The binder covers a patch of strands and flanking loops on a galectin from Clupeocephala, a largely polar surface that also offers a tryptophan, a tyrosine and a leucine.

Target sequence: MVFTVKDMTFKAGQELTISGKPKSGCSLFSINIGHDADNIALHFNPRFNYKSDSNIIICNSNQGGWGQEQREHSFPFDQDESFKVVFTFNNDQFYIKLPNGTMLSFPNRFGDDGFKHIDVQGDVKVQGIKIK

Starting binder, a nanobody (VHH): QVQLQESGGGLVQAGGSLRLSCAASGTIFSIVRMGWYRQAPGKERELVAGITRDGRPGYADSVKSRFTISRDNAKNTVYLQMNSLKPEDTAVYYCAADVDRNLPDPYWGQGTQVTVSS

Every structure and every verdict on binding here is computed rather than measured. Numbering runs sequentially along each chain, not by an antibody scheme. Each trial makes one change to the parent, the best binder so far, and only improvements are carried forward.

Q: Does the N102→K variant retain, exceed or fall short of the parent's predicted binding?

A: It falls short. In CDR3, N102 hydrogen-bonds to and rests against target Q121, while its backbone bonds to target H43. The lysine variant cannot be placed reliably, so its contacts offer no explanation.

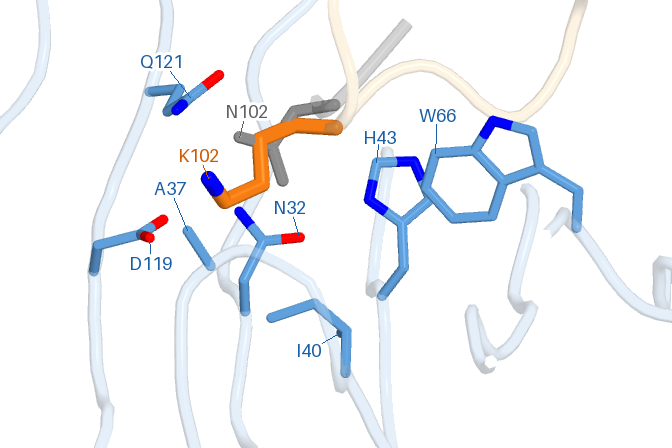
N102→K near target H43 and Q121, with the old side chain gray, the new one orange and target residues blue. The close-ups each come from a single predicted structure, whose polar contacts are dashed; a bond that most other predictions lack is treated as absent in the text.

Q: Which is predicted to bind more tightly, the R33→H variant or the parent?

A: The parent. Its R33, in CDR1, forms a salt bridge with target D38, hydrogen-bonds to N62 and lies against G64. Histidine may be unable to replace arginine's branched, hydrogen-bonding tip, though there is no dependable pose to confirm this.

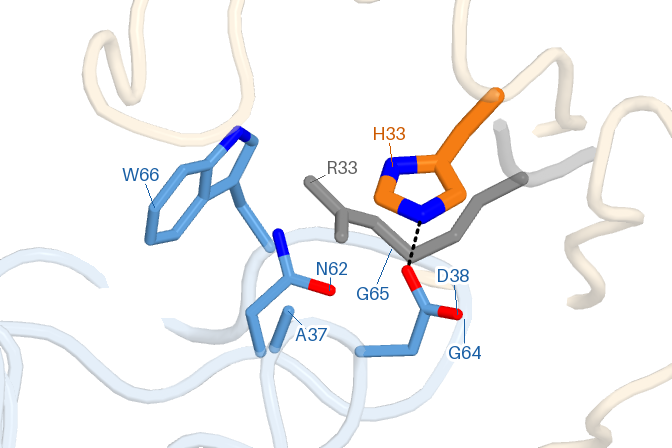
R33→H beside target D38, N62 and G64.

Q: If V32→L is made, would you expect a stronger or weaker binder?

A: Weaker, by prediction. V32 in CDR1 has no consistent contact with the target, and the leucine variant's placement is uncertain, so contacts do not explain the loss.

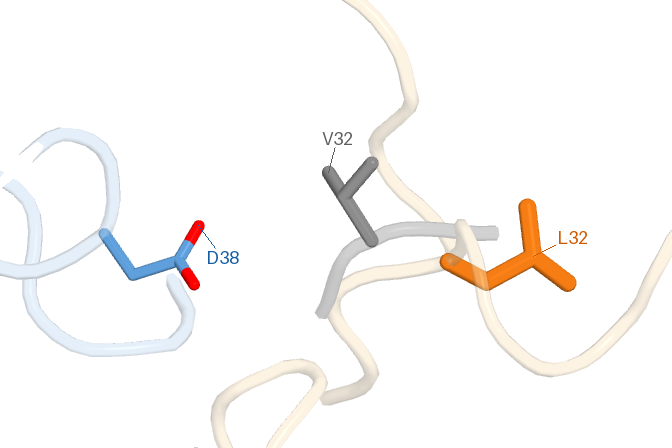
V32→L with target D38.

Q: Is the G58→A variant predicted to bind more tightly than the parent?

A: Yes, more tightly. This CDR2 glycine only grazes target Q63, whereas alanine packs against it. The added methyl group plausibly fills a small gap, although binder Y37 loses its packing on target G65 and W66. The change is kept.

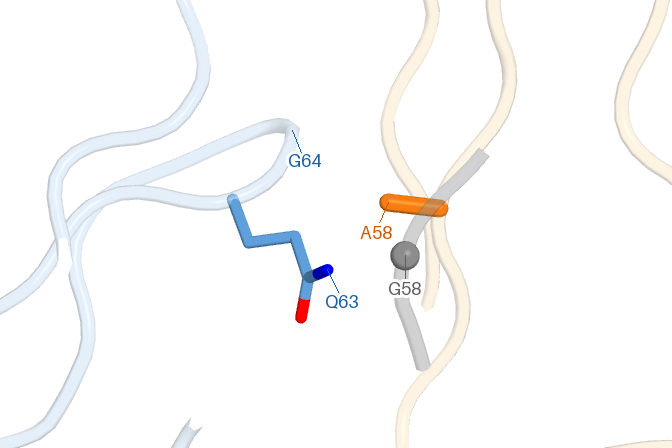
G58→A beside target Q63 and G64.

Q: Is the D105→K variant a stronger binder?

A: No, it is predicted to be far weaker. D105 in CDR3 forms a salt bridge with target K51. Lysine would bring two positive charges together, a likely penalty, but the variant yields no trustworthy pose.

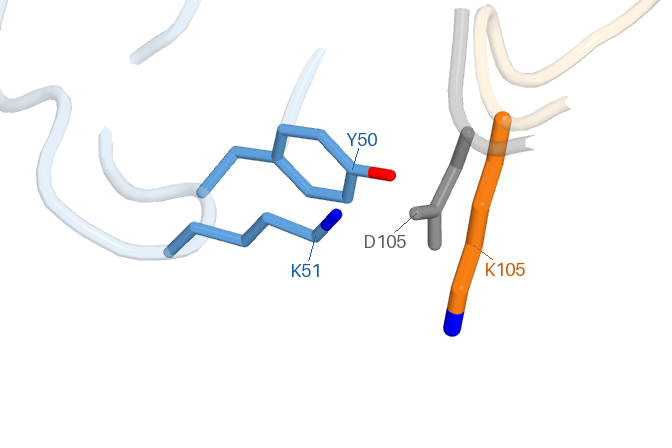
D105→K near target Y50 and K51.

Q: Does R33→K retain, exceed or fall short of the parent's computed binding?

A: It falls short. The parent's arginine pairs with target D38 and rests on G64, while the lysine variant cannot be positioned with confidence. Since lysine keeps the charge and still loses, as histidine does, arginine's shape and hydrogen bonding probably matter.

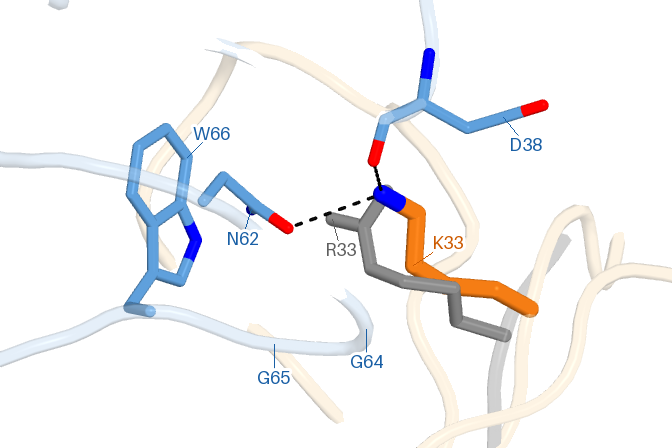
R33→K beside target D38, N62 and G64.

Q: Between the R101→I variant and the parent, which is modelled as the tighter binder?

A: The parent. In CDR3, R101 trades its salt bridge with target D38 for isoleucine packing on A37. Binder R56 also loses its bridge to D38, and binder D54 comes close to that like charge. These costs seem to outweigh the new packing, including binder P104 against target R47.

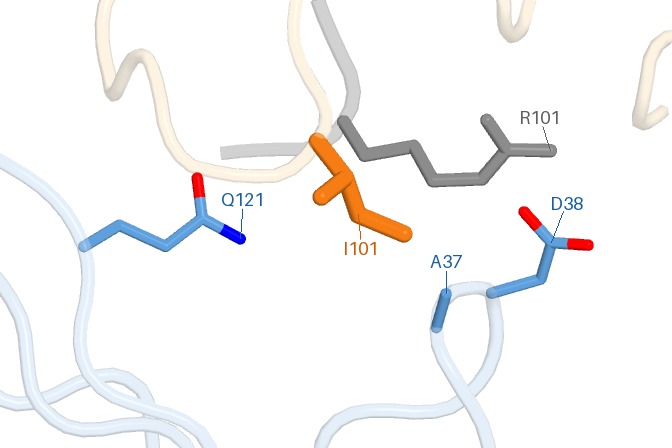
R101→I near target A37, D38 and Q121.

Q: Would T52→A give a stronger or weaker binder?

A: Neither; predicted binding is comparable. T52 in CDR2 leans on target D38, which alanine hardly reaches, and binder D54 again approaches D38. The threonine contact appears to matter little. The parent keeps T52.

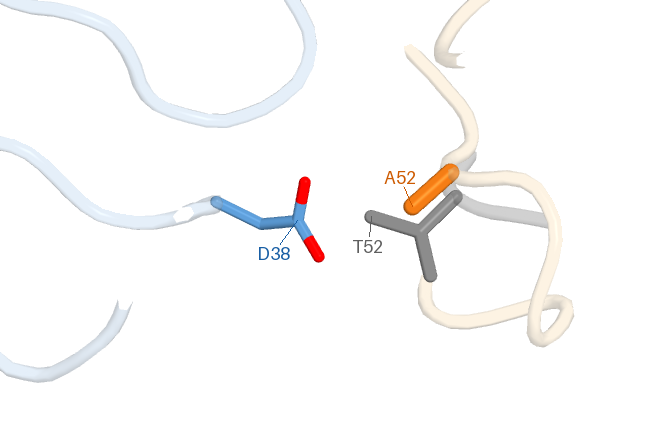
T52→A beside target D38.

Q: Does the P104→F variant bind more tightly than the parent?

A: Yes, far more tightly in the prediction. Proline at this CDR3 position packs against target W66. Phenylalanine keeps that contact, extends to E69 and hydrogen-bonds through its backbone to R47. Its broad aromatic ring probably covers the surface around the tryptophan better. Binder R33 gains packing on target G65, while target D38 loses its salt bridges with binder R33 and R56 and its contact with T52. The change is carried forward.

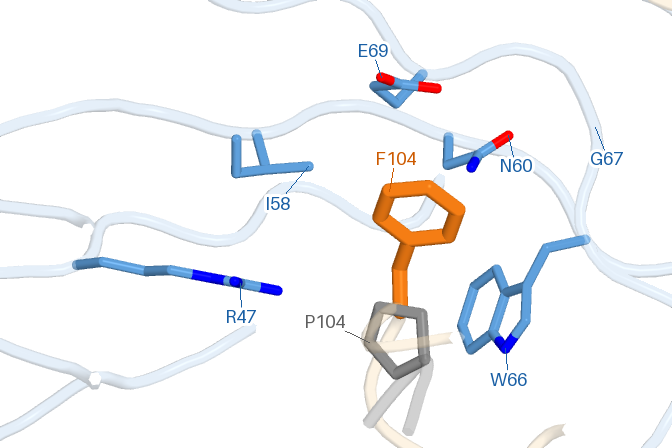
P104→F among target R47, W66 and E69.

Q: Is the G50→S variant predicted to be a stronger binder?

A: Yes, stronger. G50 in CDR2 just brushes target G64, whereas serine hydrogen-bonds to that residue's backbone, and binder L47 also settles against it. A small polar side chain seems well suited to this glycine-rich loop, whose backbone is accessible. Serine joins the parent.

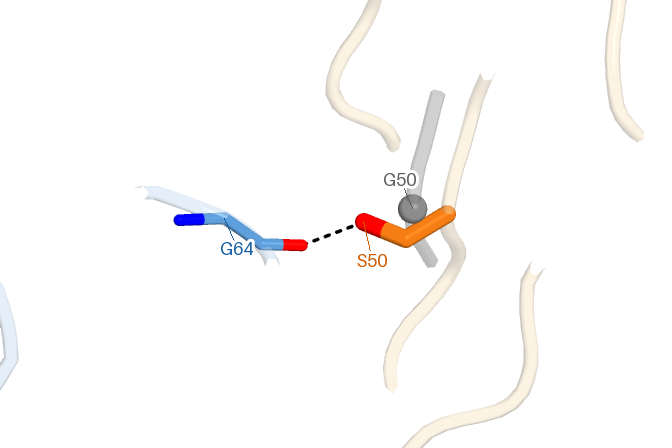
G50→S beside target G64.

Q: Does D105→E retain, exceed or fall short of the parent's predicted binding?

A: It falls far short. Binder D105 now hydrogen-bonds to target Y50, bridges to K51 and packs against both. Glutamate bridges to target R47 and K51, but gives up Y50 and sits near the acidic D53 and E69. The binder shifts, gaining some packing but losing the salt bridges from its R45 to target E69 and its R101 to target D38. Length apparently matters here as well as charge.

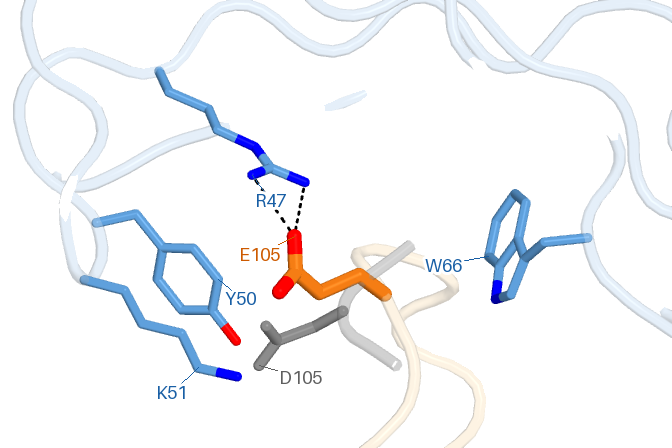
D105→E near target R47, Y50 and K51.

Q: Which is expected to bind more tightly, the N102→Y variant or the parent?

A: The parent, by a wide margin. Binder N102 rests on target Q121, while tyrosine only skims A37, H43, W66 and Q121. Nearby CDR3 residues gain contacts with target W66 and N62, but binder R33 loses its bond to N62, and binder E44 and R45 stop packing on target Q68. Taken with lysine's result, this suggests that larger side chains fit poorly here.

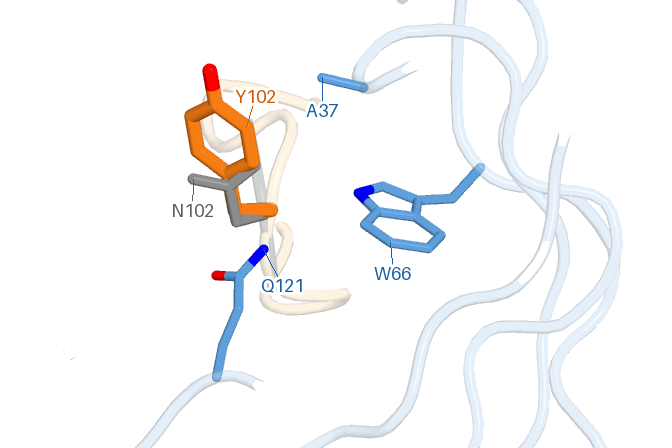
N102→Y near target A37, W66 and Q121.

Q: If L103→W is made, is the result a stronger or weaker binder?

A: Much weaker, as computed. L103 in CDR3 nestles against target L28 and Y50, a good hydrophobic match. Tryptophan may not fit that space, though no reliable pose is available to show it.

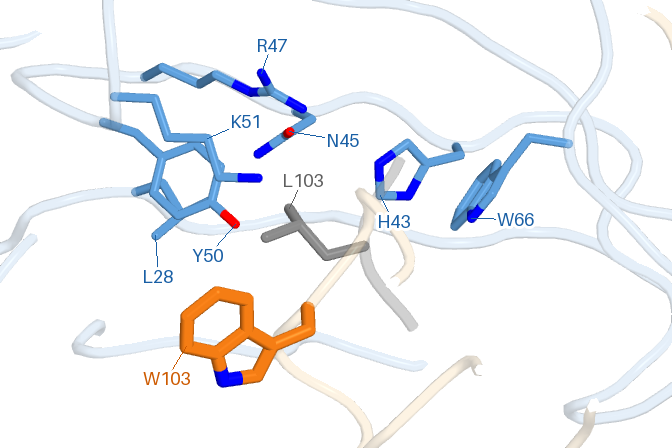
L103→W among target L28, Y50 and W66.

Q: Is the S50→Q variant modelled as binding more tightly than the parent?

A: No, far less tightly. Binder S50 bonds to the backbone of target G64, whereas glutamine bonds to that of W66 in a shifted pose. Binder Y37 loses its own bond to that backbone, binder R33 its bond to target N62, and binder E44 its packing on target Q68. The longer side chain probably unseats the binder.

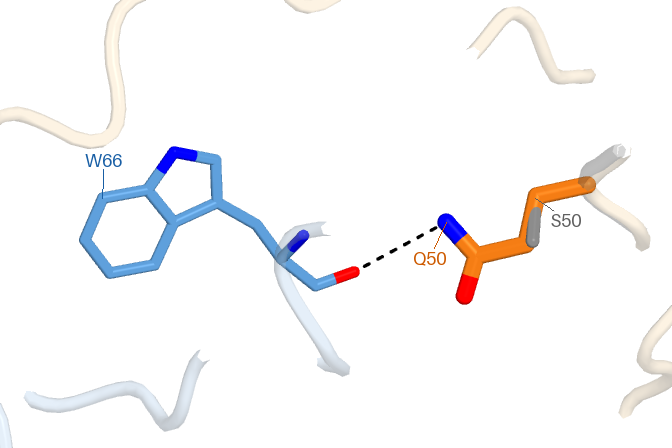
S50→Q beside target W66, with the old binder laid onto the new pose.

Q: Is the R101→S variant a stronger binder?

A: No, its predicted binding is far weaker. Serine gives up the salt bridge with target D38 and finds no lasting contact. In the framework, R45 loses its packing on target Q68 and its bridge to E69, although binder E44 gains a hydrogen bond to Q68. As with isoleucine, the missing long, positive side chain is the likely cause.

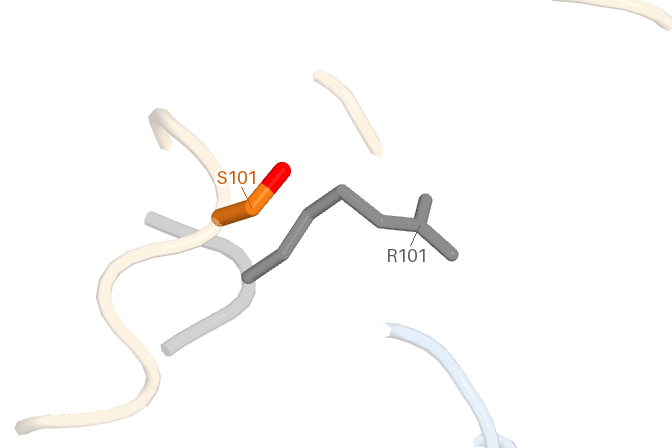
R101→S, with the old binder laid onto the new pose and no target residue close enough to draw.

Q: Does L103→A retain, exceed or fall short of the parent's modelled binding?

A: It falls far short. Leucine's packing on target L28 and Y50 gives way to glancing contacts with H43, N45, R47 and W66, and binder R33 loses its bond to target N62. With tryptophan also losing, the site seems to need a medium-sized hydrophobic side chain.

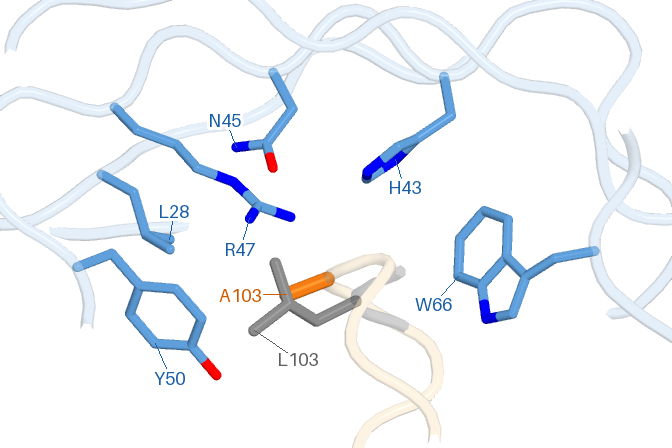
L103→A among target L28, H43, Y50 and W66.

The best design combines G58→A, P104→F and G50→S. It is predicted to bind far better than the starting nanobody, with a confidently modelled interface.

Final sequence: QVQLQESGGGLVQAGGSLRLSCAASGTIFSIVRMGWYRQAPGKERELVASITRDGRPAYADSVKSRFTISRDNAKNTVYLQMNSLKPEDTAVYYCAADVDRNLFDPYWGQGTQVTVSS

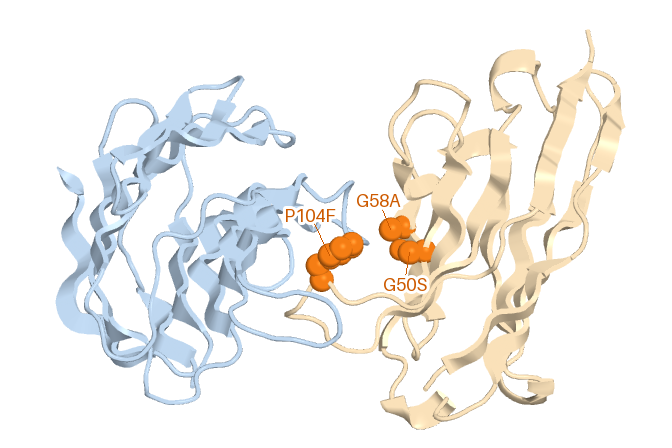
The final complex, with the target pale blue, the binder pale orange and side chains that differ from the start as orange spheres.

Against this target, the predictions favor a closely fitted CDR3: arginine at 101 for target D38, a compact asparagine at 102 against Q121, leucine at 103 on L28 and Y50, an aromatic phenylalanine at 104 on W66 and E69, and a short acidic aspartate at 105 for Y50 and K51. Along the target's stretch from N62 to G64, they favor binder R33 and the small side chains S50 and A58. The binder's framework residues Y37, E44, R45 and L47 add contacts between target G64 and E69, though no trial varies them.

The predictions disfavor replacing either R33 or R101 in the binder, reversing the charge or lengthening the acid at 105, enlarging 32 or 102, putting a long side chain at 50, and making 103 much larger or smaller.